A tyrosine on a target helix, surrounded by binder side chains, is the landmark of this site. The target is a RING-type domain-containing protein from Dothideomycetes, and the binder is a 66-residue minibinder with three helices.

Target sequence: MDLSLRCNSLKCRQRLADRAVVTTCSHIFCVPCSDALGLSSSANGIRMCPACDAQLANPDDAVVTQLNPTEDYKTSVLSGLSPTIIMECCSRGISFYQYQVTQEIMYHDYMAKNLADRYANLNSQMDNVIKDANSEISGLRDKLERGFANGLKTSCNH

Starting binder: MRKLLKEFYKKLYPTPEEQYEFARRPANYFLDYLIDEDPEYYADPEEQEETRRILTEMQEEALFKD

The predicted pose of the binder on its target:
């Protein structure tokens, strides 16, 4: 089952459909995030990958890619390549997808762990508040009982 | 499948120092995102460093460890 790719800008994470900017550091961004994050062009600077700070020195290091290319395009890019080079291209493409799957799994694993830890901490805080409240109630009841008992003793001296 | 991913990245980053640097970069990005999402929870610098360590280890385990 193929991964549905998402924009690697963590504030975005939009599902990617037609076009995206793909980097040689194995990252992918929607076109709006690519523009906002400076991947489209830099007049004087080396582009930096927003997701990992890799230097994208060459124009080919971040390229607008059609995610659903035509059959004619596939023929054009592969024709003329030796079988060895075609297999290398496949290996690089599969590694890109597995990197994306791995990053998605880690994102969700950490988010789940973080939520579980926050829940446990909140429960501990609630227990402490309840214990403190019960201690105060017990203390106030003791003061009332002592005052009531002292008042009865004074009243009943006979 | 994961074997192919690790073989690919081990060829690119053969030394432990290179592997650490590659893993640390996306971990730093993820930590920056977490701080932006909840500055109060991550206000403590020691918590930030522990989170960075955990995220870096997750990246190293996923990409380089057998």
């Amino acid at each position: 089952m193929d991964l549905s790719l998402r924009c690697n800008s963590l504030k975005c994470r939009q599902r990617l459909a037609d076009r995206a900017v793909v980097t040689t550091c194995s990252h992918i961004f929607c076109v709006p995030c690519s523009d906002a994050l400076g991947l489209s062009s830099s007049a004087n600077g080396i582009r930096m990958c927003p997701a990992c700070d890799a230097q994208l020195a060459n124009p080919d290091d971040a390229v607008v890619t059609q995610l659903n290319p035509t059959e004619d395009y596939k023929t054009s890019v592969l024709s003329g390549l030796s079988p060895t080079i075609i297999m290398e291209c496949c290996s690089r493409g599969i590694s890109f997808y597995q990197y994306q799957v791995t990053q998605e799994i880690m994102y969700h694993d950490y988010m789940a762990k973080n939520l579980a830890d926050r829940y446990a901490n909140l429960n501990s805080q609630m227990d402490n508040v309840i214990k403190d409240a019960n201690s105060e109630i017990s203390g106030l009841r003791d003061k009332l009982e002592r005052g009531f008992a002292n008042g009865l003793k004074t009243s009943c001296n006979h | 499948m994961r074997k192919l991913l690790k073989e690919f990245y081990k060829k690119l980053y053969p030394t432990p120092e290179e592997q650490y640097e590659f893993a640390r970069r996306p971990a730093n990005y993820f930590l920056d995102y977490l701080i932006d999402e909840d500055p109060e929870y991550y206000a403590d610098p020691e918590e930030q460093e522990e989170t960075r360590r955990i995220l870096t280890e997750m990246q190293e385990e996923a990409l380089f460890k057998d």

That tyrosine is target Y110. All structures and binding outcomes here are computed, not measured. Each trial makes replacements in the binder and is compared with the parent sequence, meaning the best design so far.

## Trial 1

Problem: Binder L4 grazes target I94, S95 and Q98. In a binder loop, Y41 rests on target R118, and Y42 hydrogen-bonds to target Y110 and N114. Does L4→I/Y41→R/Y42→A disrupt association?

Solution: Yes, predicted association is far weaker. I4 only brushes target S95, and A42 loses the hydrogen bonds. R41 bonds to target N114 but brings positive charge near R118. Repulsion and lost bonds may both contribute.

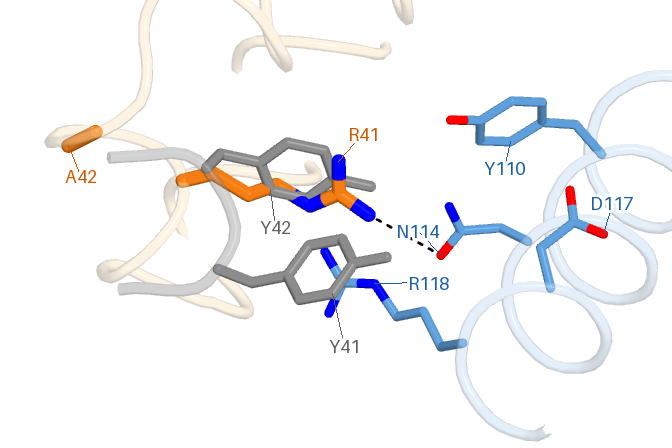
Y41→R/Y42→A near target Y110, N114 and R118, with old side chains gray, new ones orange and target residues blue. Each close-up shows one of several predicted models, with close polar atoms joined by dashes; a bond that most other predictions lack is treated as absent in the text.

## Trial 2

Problem: Y33, in the binder's second helix, lies against target L10 and K11. Would Y33→E hurt how the binder sticks?

Solution: Yes, it is predicted to hurt badly, and no reliable bound arrangement emerges. Glutamate could in principle pair with lysine, but it probably cannot replace a broad ring covering leucine and the lysine's hydrocarbon stem.

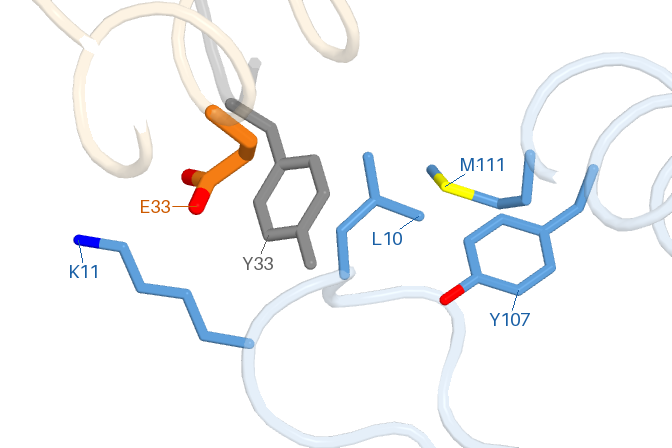
Y33→E beside target L10 and K11.

## Trial 3

Problem: Binder L5 contacts target S95, Q98 and Y99, binder D38 forms a salt bridge with target R118, and binder L55 meets target Y110. Is L5→K/D38→G/L55→Q worth pursuing?

Solution: No, predicted binding is far worse, with no dependable placement. Two hydrophobic contacts turn polar and a charge pair disappears, so the cause cannot be narrowed to one replacement.

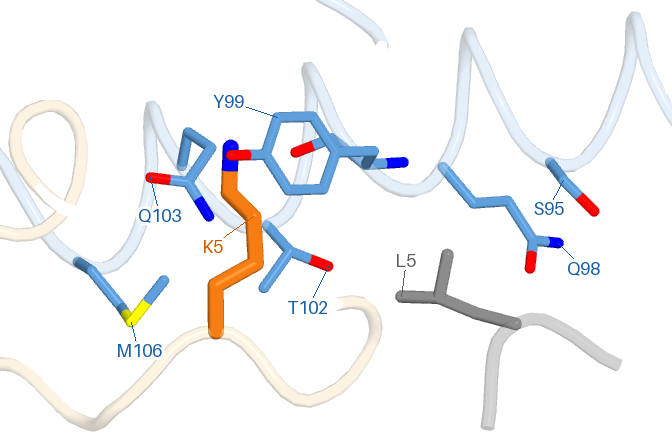
L5→K near target S95, Q98 and Y99, overlaid on the parent's pose.

## Trial 4

Problem: F8, in the binder's first helix, leans on target S95. Is the F8→Q variant worse at binding than the parent sequence?

Solution: No, it is predicted to be better and becomes the parent sequence. Q8 keeps that contact and hydrogen-bonds to target S91. An amide likely suits these serines better than a ring unable to bond with their hydroxyls.

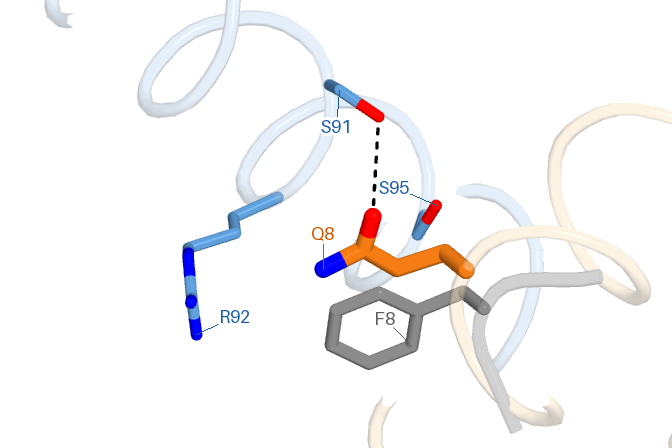
F8→Q beside target S91 and S95.

## Trial 5

Problem: Binder R2 has no steady partner, P26 in the second helix touches target C52, and M58 in the third touches target M106. Does R2→N/P26→L/M58→R disrupt association?

Solution: No, predicted association improves, and all three replacements carry forward. N2 skims target T102, L26 stays against C52, and R58 forms a salt bridge with target D109. Binder R25 and Y29 gain hydrogen bonds to the target backbone at C52 and N8, respectively. The new charge pair or a better-seated helix could be responsible.

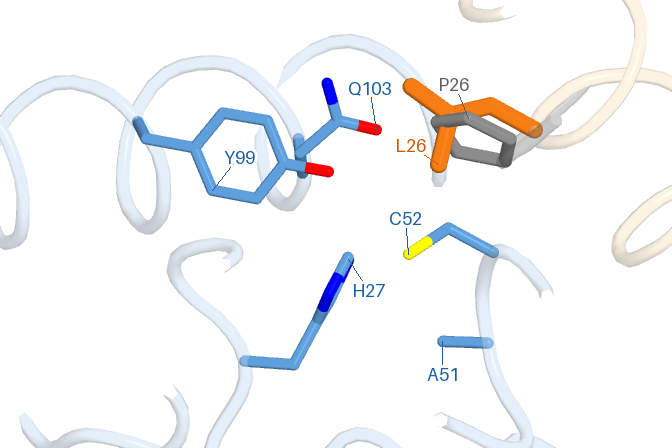
P26→L near target A51, C52 and Y99.

## Trial 6

Problem: Binder Y41 rests on target R118. Would Y41→F hurt how the binder sticks?

Solution: Yes, it is predicted to hurt. F41 touches target D117, R118 and N121, but binder Y42 loses its bond to target Y110, and the R58 salt bridge goes. Removing the hydroxyl may shift how the loop sits.

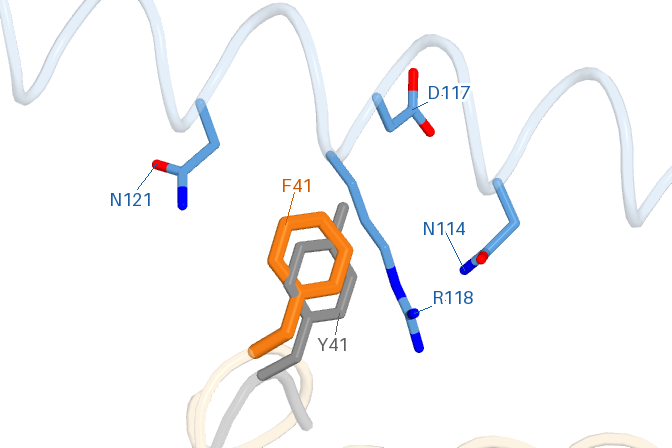
Y41→F among target D117, R118 and N121.

## Trial 7

Problem: At the binder's tip, M1 and N2 lightly touch target Q98 and T102, respectively. Binder D38 pairs with target R118. Is M1→N/N2→T/D38→V worth pursuing?

Solution: No, predicted binding is far worse, and the complex cannot be modelled confidently. The tip has little contact to lose, so suspicion falls on the salt bridge, as it may in trial 3, though D38 is not changed alone.

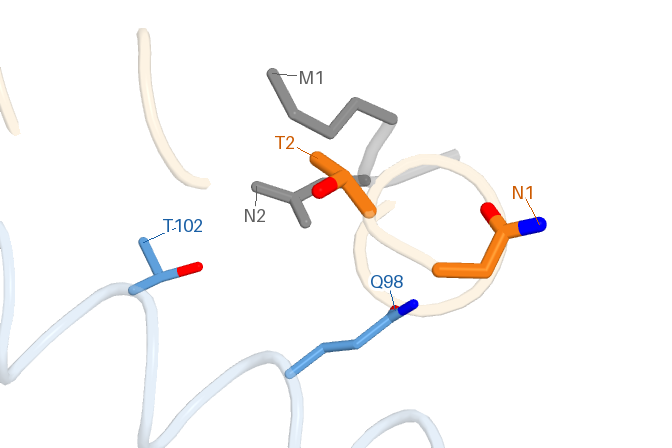
M1→N/N2→T near target Q98 and T102, overlaid on the parent's pose.

## Trial 8

Problem: D36, in the binder's second helix, forms a salt bridge with target K11. Is the D36→E variant worse than the parent sequence?

Solution: No, predicted binding is comparable, and the parent sequence stays. E36 keeps the bridge, presumably because flexible lysine accommodates either length of acid.

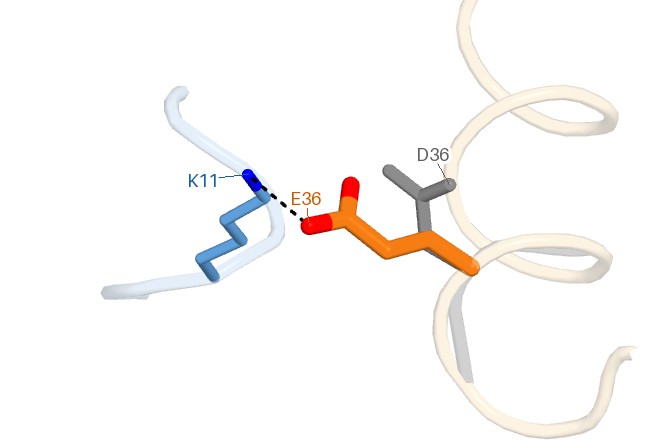
D36→E beside target K11.

## Trial 9

Problem: In the binder's first helix, Y9 hydrogen-bonds to target S26 and lies against target Y99, while L12 has no lasting contact. Does Y9→F/L12→K disrupt association?

Solution: No, association is predicted to improve, giving a new parent sequence. F9 keeps the Y99 contact without the hydrogen bond, and K12 grazes target T24 and C25. These contacts do not readily explain the gain.

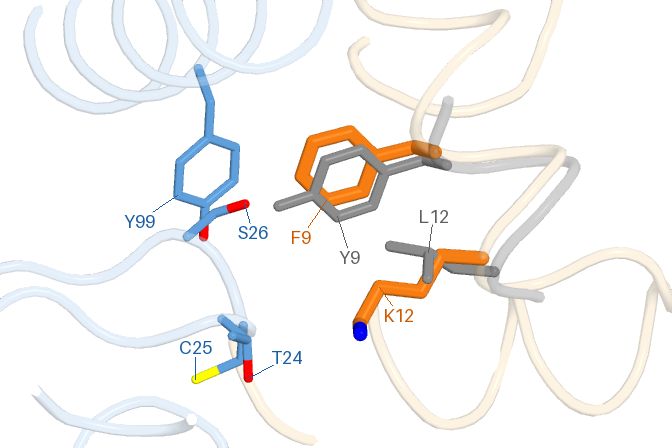
Y9→F/L12→K near target T24, C25, S26 and Y99.

## Trial 10

Problem: Binder F9 and L26 now both meet target Y99, while R58 only brushes target M106. Would F9→Y/L26→P/R58→M, restoring the starting residues, hurt how the binder sticks?

Solution: Yes, it is predicted to hurt. Y9 still meets Y99, and M58 lies against target M106 and Y110. P26 makes only faint contacts, and binder F22 and R25 lose, respectively, their packing and backbone bond with target C52. Proline may seat this helix less well, although its effect is not isolated.

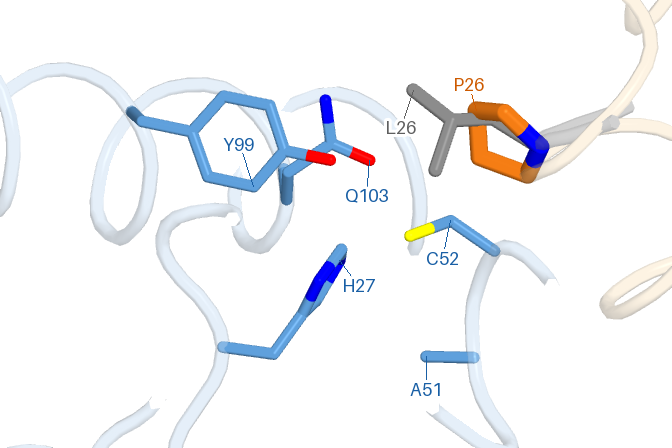
L26→P near target A51, C52 and Y99.

## Trial 11

Problem: F30, in the binder's second helix, nestles among target L10, Y107, Y110 and M111. Binder Y41 rests on target R118. Is F30→G/Y41→D worth pursuing?

Solution: No, predicted binding is far worse, with no trustworthy pose. Glycine probably leaves this hydrophobic patch uncovered and loosens the helix, while the lost ring at 41 may add to the damage.

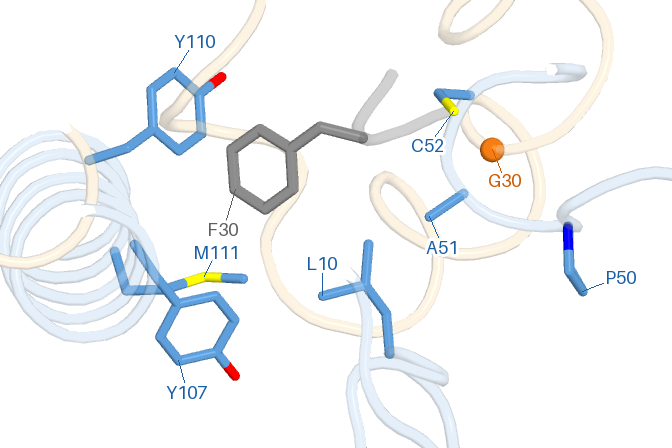
F30→G among target L10, Y107, Y110 and M111, overlaid on the parent's pose.

## Trial 12

Problem: Binder Y29 hydrogen-bonds to the backbone of target N8 and L10 and covers L10, P50 and A51. Binder Y41 meets target R118. Is Y29→P/Y41→N worse than the parent sequence?

Solution: Yes, it is predicted to be worse. P29 retains only target A51, N41 just reaches target N114, and binder Y42 loses its bond to target Y110. Proline may strain the helix, and asparagine offers arginine no ring to rest against.

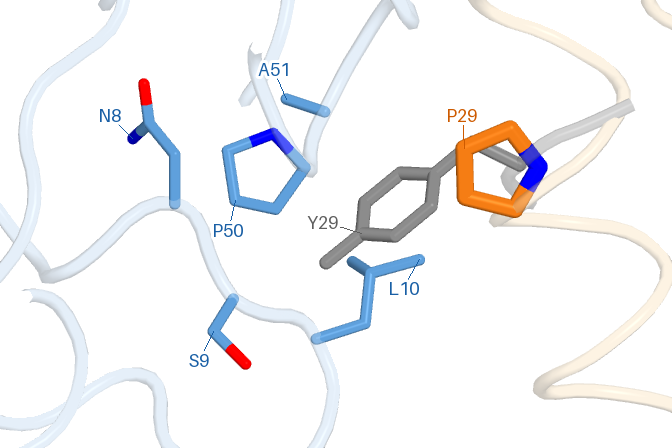
Y29→P near target N8, L10, P50 and A51.

## Trial 13

Problem: Binder L5 contacts target Q98 and Y99, binder Q8 contacts target S95, and binder L34 contacts target Y110 and M111. Does L5→Y/Q8→K/L34→F disrupt association?

Solution: Yes, predicted association weakens. Y5 adds a hydrogen bond to target T102, K8 bonds to target T24 and S26, and F34 also reaches target N114. Binder F30, however, loses target M111. The larger side chains may displace existing packing, so extra contacts need not help.

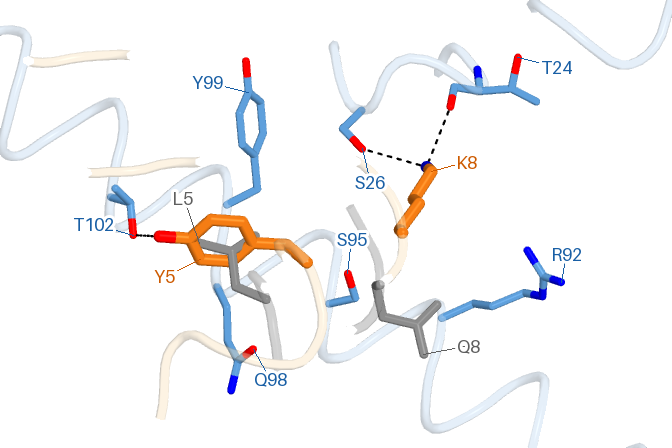
L5→Y/Q8→K near target T24, S26, S95 and T102.

## Trial 14

Problem: Binder N2 skims target Q98 and T102, while Y29 bonds to the target's N8 and L10 backbone and covers L10, P50 and A51. Would N2→L/Y29→A hurt how the binder sticks?

Solution: No, little effect is predicted, and the parent sequence stays. A29 loses the bonds and most packing, but L2 settles on target Q98, and binder F22, R25 and L26 gain target H27, D53 and C52, respectively. These gains may compensate. The result also hints that trial 12 suffers from proline or N41 more than from losing Y29.

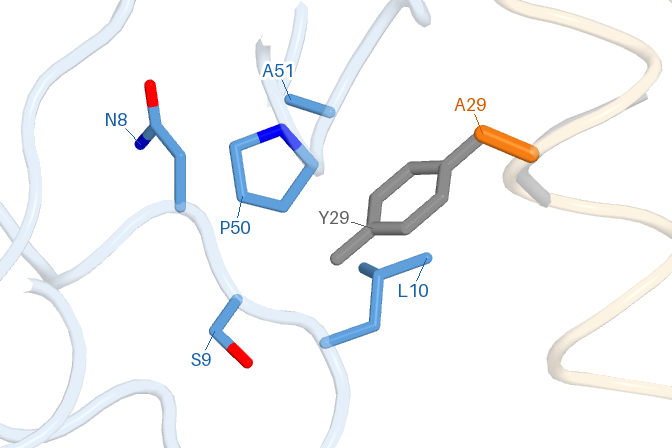
Y29→A near target L10, P50 and A51.

## Trial 15

Problem: Binder F9 lies against target Y99, and binder D36 pairs with target K11. Is F9→L/D36→E worth pursuing?

Solution: Not for binding, which is predicted to be about unchanged. E36 keeps the salt bridge, while L9 has no steady partner. The ring at 9 appears dispensable, perhaps offset by binder Q8 bonding to target S91.

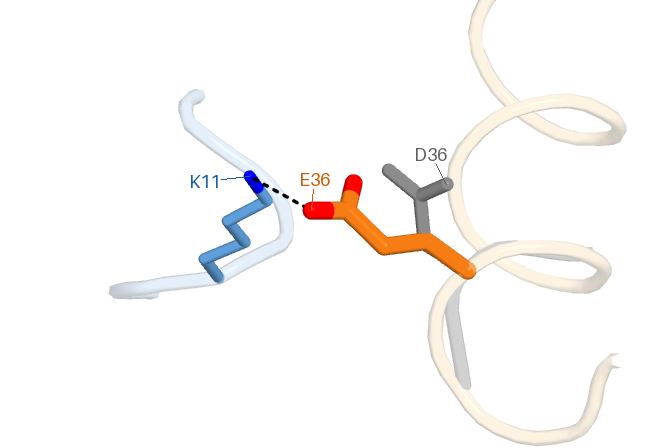
D36→E next to target K11.

## Trial 16

Problem: Binder Q8, D36 and Y41 contact target S95, K11 and R118, respectively. Is Q8→H/D36→E/Y41→F worse than the parent sequence?

Solution: No, predicted binding is comparable, and the parent sequence stays. Each new residue keeps its partner. Since Y41→F alone hurts the prediction in trial 6, its cost seems to depend on the surrounding sequence.

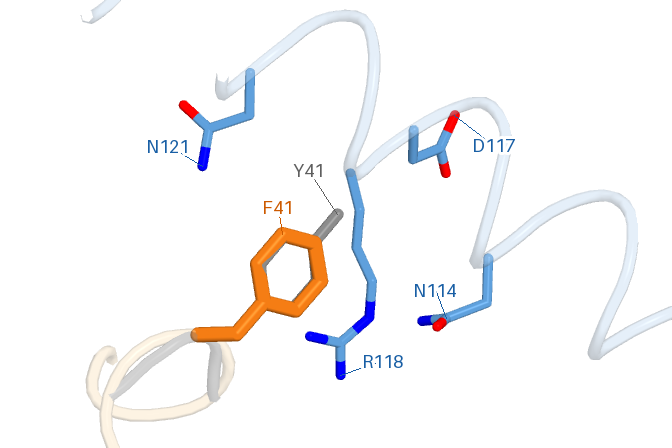
Y41→F near target N114 and R118.

## Trial 17

Problem: Binder Y41 rests on target R118, and binder R58 grazes target M106. Does Y41→I/R58→F disrupt association?

Solution: Yes, predicted association is far weaker, and the binder finds no convincing position. Branched isoleucine may be a poor substitute for a flat ring against arginine, though F58 could also be responsible.

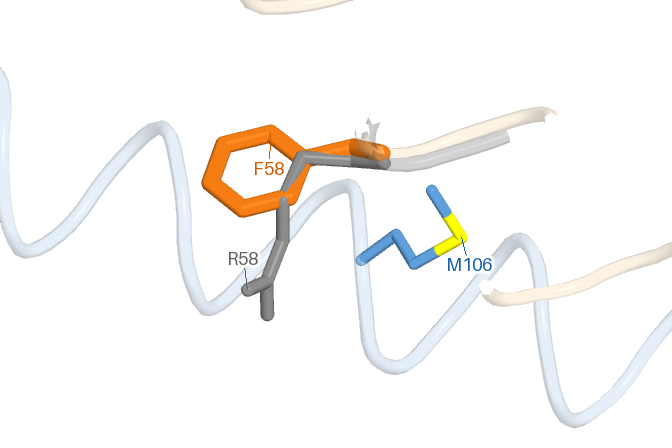
R58→F near target M106, overlaid on the parent's pose.

## Trial 18

Problem: Binder F9 meets target Y99, Y29 bonds to the target's N8 and L10 backbone, and Y41 meets target R118. Would F9→W/Y29→W/Y41→E hurt how the binder sticks?

Solution: Yes, it is predicted to hurt badly. W9 adds target S26, but W29 keeps only target P50 and A51, and binder L34 loses target M111. E41 hardly reaches R118 despite its opposite charge. Bulky tryptophans and the lost ring at 41 are both plausible causes.

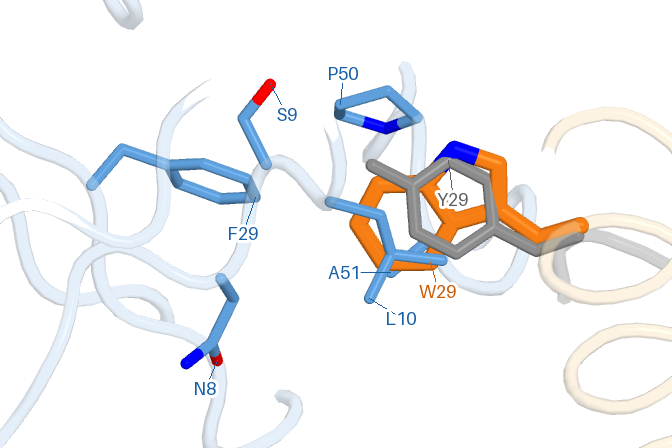
Y29→W near target L10, P50 and A51.

## What the predictions favor

The best design comes from trial 9 and is predicted to bind far better than the start, with a confidently modelled interface. It carries R2→N/F8→Q/Y9→F/L12→K/P26→L/M58→R.

Final binder: MNKLLKEQFKKKYPTPEEQYEFARRLANYFLDYLIDEDPEYYADPEEQEETRRILTERQEEALFKD

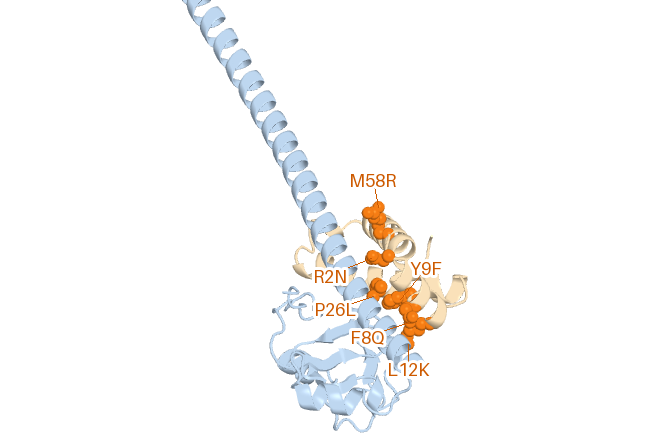
The final complex, with the target pale blue, the binder pale orange and side chains that differ from the start as orange spheres.

The predictions favor a hydrophobic center, with binder F30, Y33, L34 and L55 covering target L10, Y107, Y110 and M111. Acids flank it: aspartate or glutamate at binder 36 for target K11, and D38 for target R118. They also favor an aromatic ring at binder 41, preferably tyrosine, and Y42 bonding to target Y110 and N114. Along the target's S91 to Y99 stretch, they favor leucine at binder 5 and 26 and a neutral polar residue at 8. Binder positions 9 and 29 tolerate some smaller side chains.

They disfavor an acid at binder 33, glycine at 30, proline at 26 or 29, nonaromatic residues at 41 and loss of the acid at 38. Of these warnings, only the one at 33 rests on a replacement tested alone.